# Substitutions in a nanobody modelled against dihydrofolate reductase

The target is dihydrofolate reductase from Bacteria candidate phyla: MEQGMSSFICFIDAQWRIMTQGVLNAYFPEDLKTLRSNNRGRVLVLDVKTYSMLGSQIPKEITEVVILPEGFGNAAVYPAVDNLFNQDRDLFFIGDMLLYNAVVASIDRLYITQVDCQVDGMIKDSDSIFPEGELEQWECVSSSQYSESKGCSYPYSCREYKKKSL

The starting nanobody, numbered sequentially along its chain, is: QVQLVETGGGSVQAGDSLTLSCAASERTSSFYFLGWYRQVPGKEREPVAALLPEGDFRNYADSVEGRFTISRDNAKNTMYLRMSSLKPEDTAVYYCAAIKREGPNSPALYWGQGTQVTVSS

Modelled complex:
Amino acid sequence: MEQGMSSFICFIDAQWRIMTQGVLNAYFPEDLKTLRSNNRGRVLVLDVKTYSMLGSQIPKEITEVVILPEGFGNAAVYPAVDNLFNQDRDLFFIGDMLLYNAVVASIDRLYITQVDCQVDGMIKDSDSIFPEGELEQWECVSSSQYSESKGCSYPYSCREYKKKSL
Amino acid sequence: QVQLVETGGGSVQAGDSLTLSCAASERTSSFYFLGWYRQVPGKEREPVAALLPEGDFRNYADSVEGRFTISRDNAKNTMYLRMSSLKPEDTAVYYCAAIKREGPNSPALYWGQGTQVTVSS
Repeated sequence: MEQGMSSFICFIDAQWRIMTQGVLNAYFPEDLKTLRSNNRGRVLVLDVKTYSMLGSQIPKEITEVVILPEGFGNAAVYPAVDNLFNQDRDLFFIGDMLLYNAVVASIDRLYITQVDCQVDGMIKDSDSIFPEGELEQWECVSSSQYSESKGCSYPYSCREYKKKSL
Repeated sequence: QVQLVETGGGSVQAGDSLTLSCAASERTSSFYFLGWYRQVPGKEREPVAALLPEGDFRNYADSVEGRFTISRDNAKNTMYLRMSSLKPEDTAVYYCAAIKREGPNSPALYWGQGTQVTVSS
């Protein structure tokens, strides 16, 4: 039985605050957009608000979308997510720290896009901070820095992490 | 095409009870999420109650916990919201919602047309 790979995709500002609204286009990992992995399905797992915001921007390489209940916390969605693991499909989660904490034991990769922008009046969810110490369990395997972008007026980085072996 | 039809809305007085129904065009077991949302004009739609058919897990918004109960009847393809101890701030249009696992080119999230609930002081 083949194992799928699971990834968490996170967008943060200069102060490590998770950005969940349309200030920044979702930057999907190149591995998602360029890899044709082995006929394996690709499942995007996200909440209702993020699904509505992305619309037609969801990559065509995604074969299934799983929409998590809005506003009920990750504990309410855990039964819906648990059945997705250990299947012959790759999972890509987009969400906040509540979702991260619910799935972190089961994910293999972390993708962080960090934008050098100030949160002043642009993000209602600025209270959700990705703790820098959390990266101690992750090994950075790729880092790219951009001084400008088509969808963002600020410099940004895209980092890929692999979970450290125990 | 999934269709959801709400019924049971109306006008009541504070302290009264009311039960909303949401009839689905297919079995409720074909969804992994069933829920109720509500919207006051000029505000964003907000969550009220959720039911995950697998495991019969239920969850509620803080503002309604202890007063509202979500349930379903699989034989009738129907979900319910029993609302008790109603308050004027519960006045809204109530929407049922359902979610299936589907590909990105098919709708996975379905909404009913809404039913008005009005609670007078």

All structures and binding outcomes here are computed predictions, and none has been tested by experiment.

## Step 1: Y32L and N59K

Y32L replaces an aromatic residue in the nanobody's CDR1 with an aliphatic one, and N59K adds a positive charge to CDR2. The starting design has no reliable placement on the target, so neither old residue has identifiable partners. The pair is predicted to be deleterious. The variant's placement is also uncertain, leaving no contacts to explain the result, and the starting design remains the current lead.

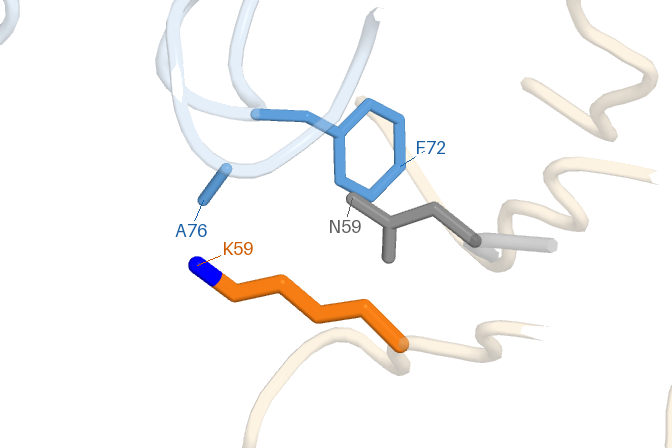
N59K is shown with target F72 and A76, with the old side chain gray, the new one orange and target residues blue, as in all the close-ups. Dashes in these pictures mark polar contacts in a single prediction; the text goes by what most predictions agree on, which may be fewer bonds.

## Step 2: P107I

P107I exchanges a CDR3 proline, whose contacts are undefined, for a branched hydrophobic residue. The modelled interaction gets weaker, and the proline stays. No dependable binding mode emerges. Losing the backbone restraint of the proline ring may matter, but there are no contacts to confirm this.

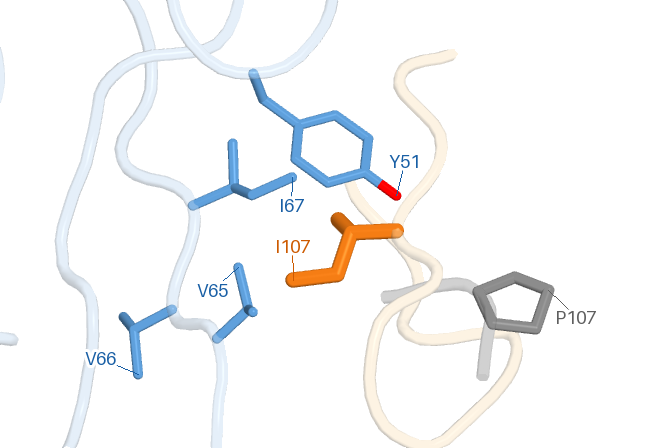
P107I is shown with target Y51, V65, V66 and I67.

## Step 3: G103R and A108P

Both positions lie in CDR3 and have no assignable partners. G103R puts a long, charged side chain on a flexible glycine, while A108P creates consecutive prolines. Together they are predicted to be harmful and are dropped. Both restrict the loop's backbone, but with the complex still poorly defined, the cause is unknown.

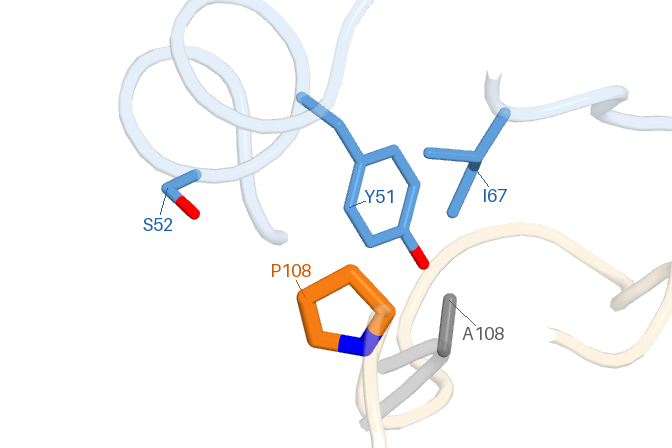
A108P is shown with target Y51, S52 and I67, with the old binder superposed on the new pose.

## Step 4: L52F and N105Y

Aromatic rings replace L52 in CDR2 and N105 in CDR3, neither of which has established contacts. These substitutions are predicted to stabilize the complex, and the variant becomes the current lead.

The nanobody now takes up a defined position. Its F52 lies against target P69 and the helical residues A76, P79 and A80, while its Y105 only grazes target T63. Alanines and prolines offer a low, nonpolar surface that suits a flat ring. F52 therefore seems the likelier contributor, although the substitutions are not tested separately.

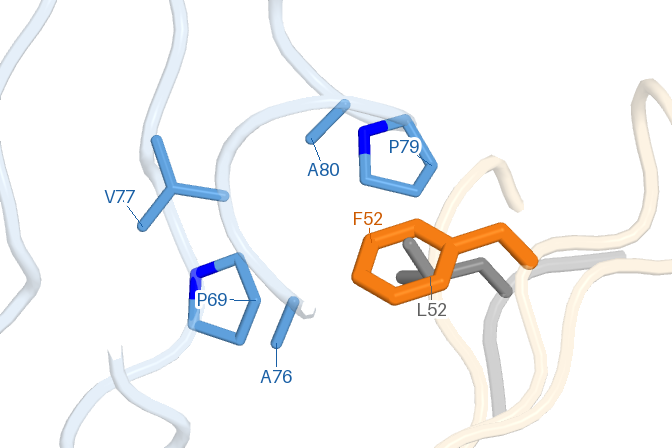
L52F is shown with target P69, A76, V77, P79 and A80.

## Step 5: F33Y and P107V

In the current lead, F33 of CDR1 rests on target P69 and F72, and P107 sits against target Y51, V65 and I67. F33Y adds a hydroxyl, and P107V replaces a ring with a branched side chain. The modelled interaction gets much weaker, so neither is kept.

The variant has no trustworthy placement. A hydroxyl may be hard to accommodate on a nonpolar patch, and valine may alter the shape of CDR3. Either effect, or both, could be responsible.

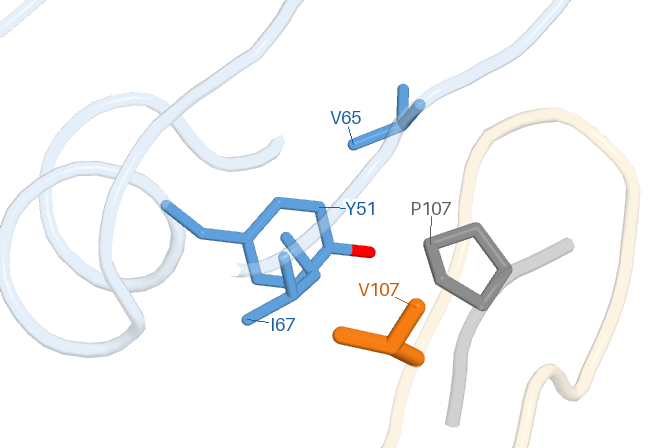
P107V is shown with target Y51, V65 and I67.

## Step 6: R101L

R101 in CDR3 lies against target E64 and forms a salt bridge with it, while also sitting near the like charge of target R89. R101L removes the nanobody's charge at this site. The substitution is predicted to destabilize the complex, and arginine is retained.

The binding mode becomes uncertain. Leucine would relieve any repulsion from R89 but cannot pair with a carboxylate, which suggests that the salt bridge is worth more than the repulsion costs.

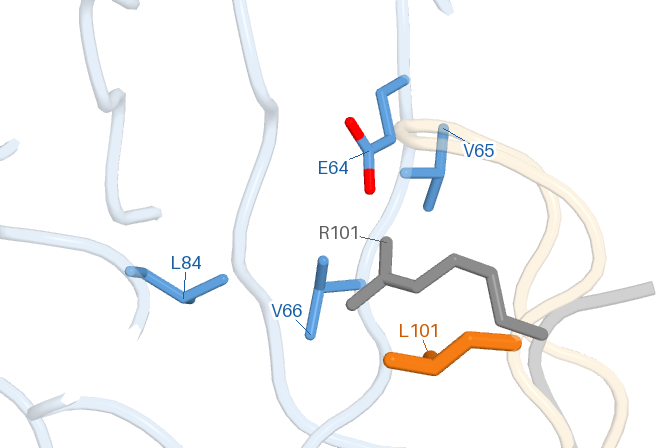
R101L is shown with target E64, V65, V66 and L84, with the variant superposed on the earlier design's pose.

## Step 7: F33L and F52V

These substitutions turn two aromatic side chains into smaller aliphatic ones. The nanobody's F33 covers target P69 and F72, and its F52 covers P69, A76, P79 and A80. The combination is predicted to be strongly deleterious and is discarded.

No reliable arrangement of the chains remains. Leucine and valine are still hydrophobic, so the likely loss is the reach and flat surface of the rings around target P69. Their individual shares cannot be separated.

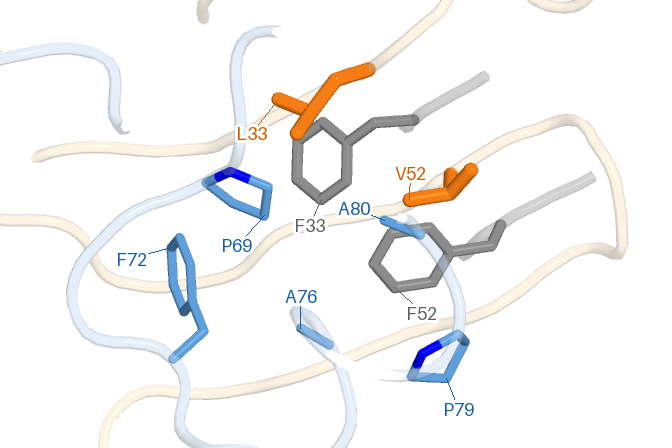
F52V and F33L are shown with target P69, F72, A76, P79 and A80.

## Step 8: F33W and E54G

F33W enlarges the ring that meets target P69 and F72. E54G removes a CDR2 side chain that rests on target N83 and hydrogen-bonds to it. The modelled interaction weakens sharply, and the current lead stands.

The variant cannot be placed with confidence. Tryptophan may be too bulky for the site, and glycine gives up a polar attachment to the target helix, but the pair does not reveal which matters more.

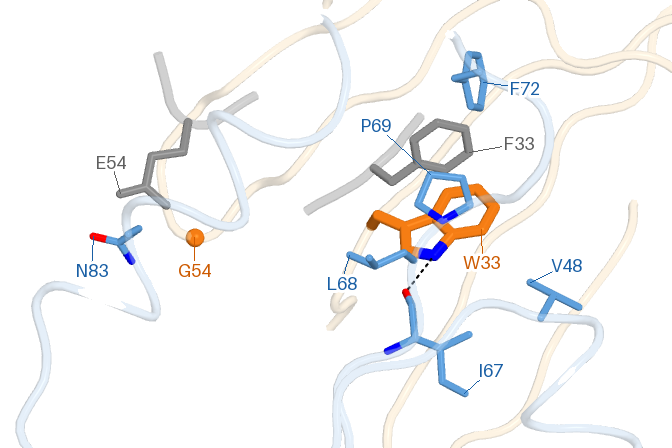
F33W and E54G are shown with target V48, I67, L68, P69, F72 and N83.

## Step 9: L109Y

L109 in CDR3 touches target V48, and L109Y gives it a longer, aromatic side chain with a polar tip. This substitution is predicted to be beneficial and joins the current lead.

Y109 keeps the contact with V48, reaches target P69 and hydrogen-bonds to the backbone of target E70. Tyrosine probably suits the site because its ring can cover nonpolar surface while its hydroxyl meets an exposed peptide group, which leucine's side chain cannot do.

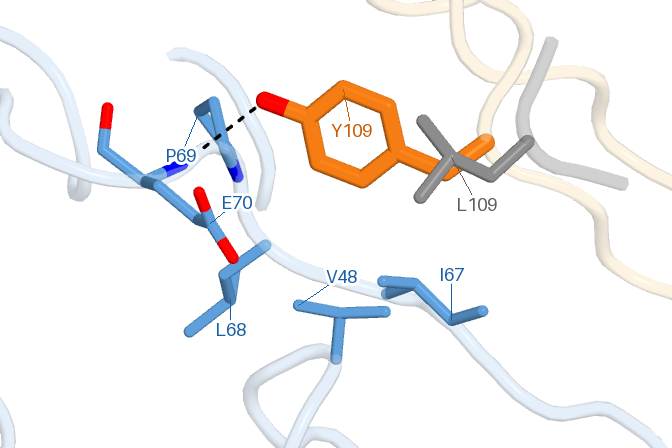
L109Y is shown with target V48, I67, L68, P69 and E70.

## Step 10: P107I

P107I now enters a design in which the proline nestles against target Y51, V65 and I67. The substitution is predicted to be very harmful, and proline is kept.

The defined binding mode disappears. Isoleucine is amply hydrophobic, so the proline's value probably lies in its compact ring or its restraint of the backbone. This reading also fits step 2 and the valine variant of step 5.

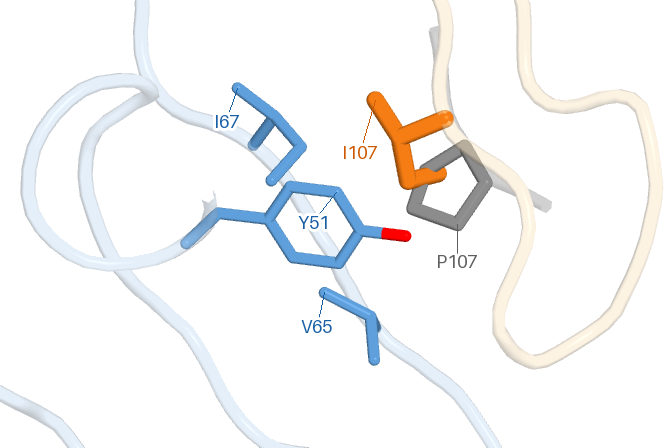
P107I is shown with target Y51, V65 and I67.

## Step 11: P104Y and P107I

Here two CDR3 prolines are replaced: P104, which touches target T63, and P107, which meets target Y51, V65 and I67. A large destabilization of the complex is predicted, and both substitutions are left behind.

Again the nanobody has no dependable position. Since P107I alone is already strongly deleterious in the model, this step says little about tyrosine at position 104.

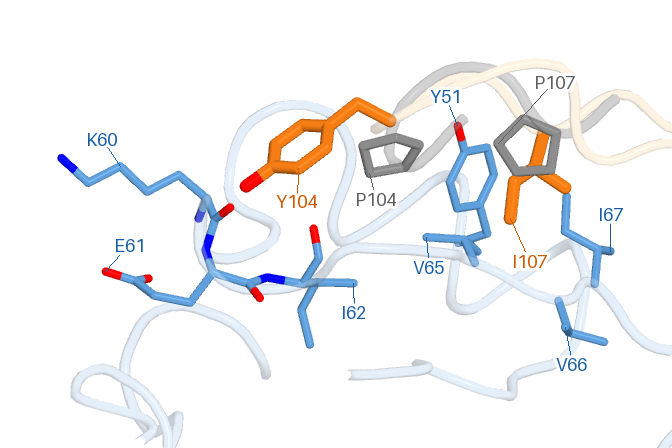
P104Y and P107I are shown with target Y51, K60, E61, I62, V65, V66 and I67, with the variant superposed on the earlier design's pose.

## Step 12: G55Y and N59W

Two large aromatic residues enter CDR2. G55 has no persistent partner, and N59 only brushes target F72, A75 and A76. The modelled interaction gets weaker, so the current lead is unchanged.

Both rings do find the target, Y55 at N83 and W59 at F72 and A76. Elsewhere, the nanobody's Y105 gains a hydrogen bond to the backbone of target I62, and its Y109 comes to rest on target E70. However, its F52 loses contact with A76 and P79, and its E54 loses the hydrogen bond to N83. The added bulk seems to displace CDR2 contacts that are worth more than the new ones.

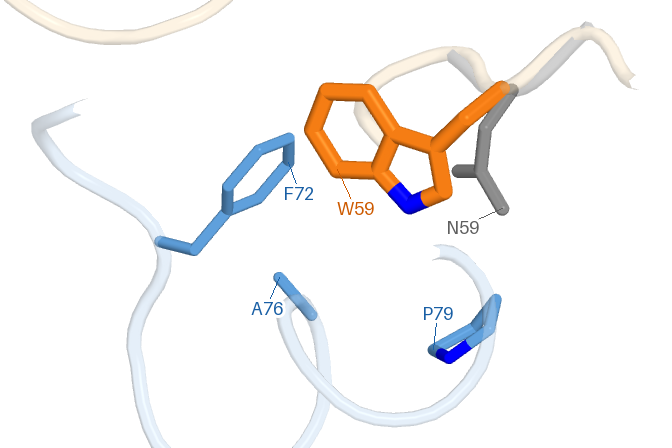
N59W is shown with target F72, A76 and P79, with the old binder superposed on the new pose.

## Step 13: F57V

F57 in CDR2 leans on target P79, and F57V shrinks it to a small branched side chain. The change is predicted to be neutral and is not carried forward.

V57 still reaches P79, suggesting that a modest hydrophobic group is enough here. The nanobody's Y105 gains a hydrogen bond to the backbone of target I62, while its Y32 loses packing against target I67.

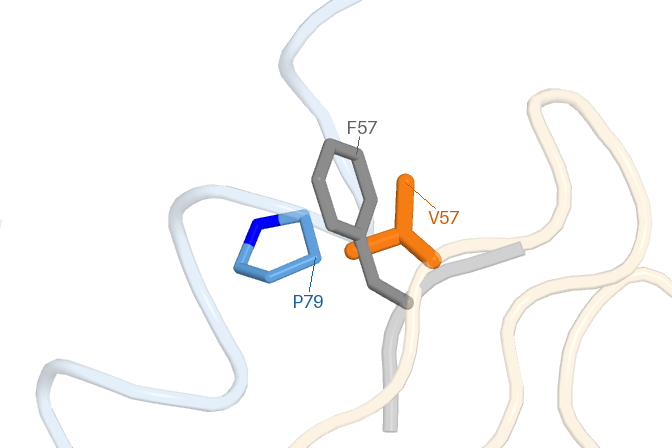
F57V is shown with target P79.

## Step 14: Y105W

Y105W enlarges a CDR3 ring that, in the current lead, only skims target Y51, I58, P59 and K60. The modelled interaction is essentially unchanged, and tyrosine stays.

W105 lies against target I58, P59, K60, I62 and V65. It hydrogen-bonds to the backbone of I62, and its own backbone bonds to target Y51. Meanwhile, the nanobody's Y32 loses its packing on target I67. That loss may offset the gains, but the contacts do not fully explain why so much new packing brings no predicted benefit.

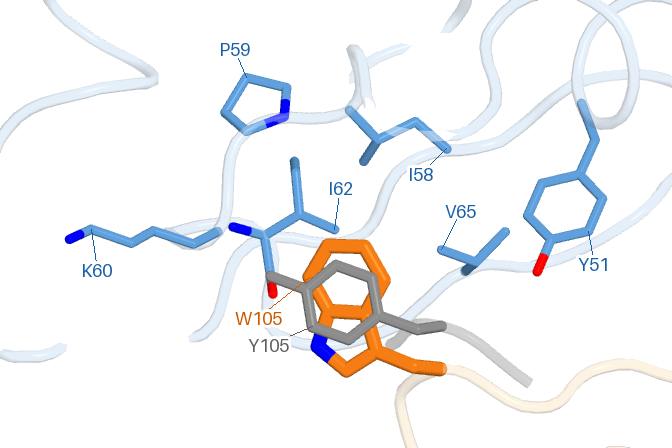
Y105W is shown with target Y51, I58, P59, K60, I62 and V65.

## Step 15: F33V

F33V replaces the CDR1 ring on target P69 and F72 with a short aliphatic side chain. The substitution is predicted to be highly deleterious, and phenylalanine remains.

The complex is no longer well defined, and this time the effect belongs to position 33 alone. Valine probably cannot span the patch. The earlier tyrosine, leucine and tryptophan variants are consistent with a need for phenylalanine's size and nonpolar ring, though each carries a second substitution.

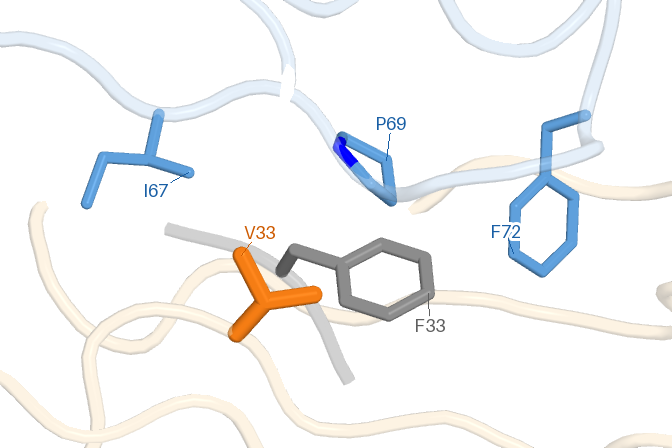
F33V is shown with target I67, P69 and F72.

## Step 16: I99L and P104R

In CDR3, I99L shifts the branch point of a side chain that touches target I67 and P69. P104R replaces the proline beside target T63 with a long, charged residue. The modelled interaction gets much stronger, and both substitutions enter the current lead.

L99 keeps the same partners. R104 lies along target I58 and I62, hydrogen-bonds to the backbones of target I58 and P59, and makes a backbone-to-backbone hydrogen bond with T63. The nanobody's G103 now pairs with the backbone of target V65, and the backbone of its S106 bonds to target Y51. Its P107 leaves Y51, V65 and I67, and its R101 sits near the like charge of target R89.

CDR3 appears to settle into a new fit along the target's loop and strand. Arginine could promote this, since it offers a backbone NH that proline lacks and a side chain well suited to carbonyl oxygens. A contribution from I99L cannot be excluded.

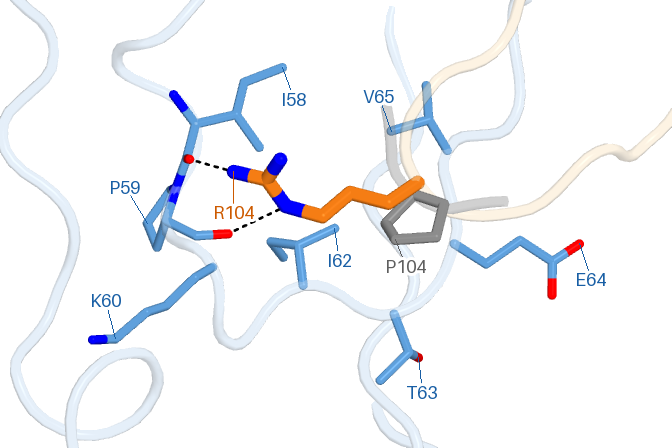
P104R is shown with target I58, P59, K60, I62, T63, E64 and V65.

## The resulting nanobody

The best design overall comes from step 16 and carries L52F, I99L, P104R, N105Y and L109Y. It is predicted to bind much better than the starting nanobody, although confidence in its interface is only moderate.

Its sequence is: QVQLVETGGGSVQAGDSLTLSCAASERTSSFYFLGWYRQVPGKEREPVAALFPEGDFRNYADSVEGRFTISRDNAKNTMYLRMSSLKPEDTAVYYCAALKREGRYSPAYYWGQGTQVTVSS

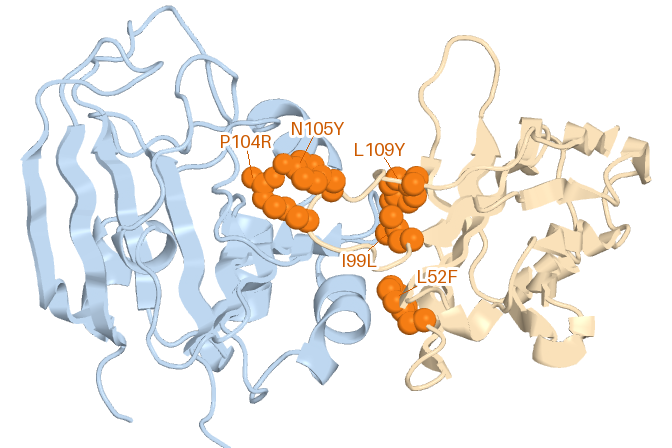
The whole final complex is shown with the target pale blue, the binder pale orange and the side chains that differ from the start as orange spheres.

## What this target wants from a binder

The predictions favor close nonpolar coverage of target P69, F72 and the helical surface from A76 to A80. Nanobody F33 and F52 supply flat rings, supported by L99 on target I67 and P69, and by A50 and the framework residues Y37 and P47 on F72. At position 57, either phenylalanine or valine serves.

They also favor polar groups that meet the target's backbone: nanobody R104 at I58, P59 and T63, G103 at V65, Y32 at I67, and Y37 and Y109 at E70. Among target side chains, E64 pairs with the positive charge of nanobody R101, and N83 hydrogen-bonds with nanobody E54.

The models argue against shrinking F33, removing the charge of R101, or crowding CDR2 with large rings at both 55 and 59. They also disfavor isoleucine in place of P107, although that proline is not retested after CDR3 rearranges. Extra contacts alone, as with W105, need not strengthen the predicted interaction.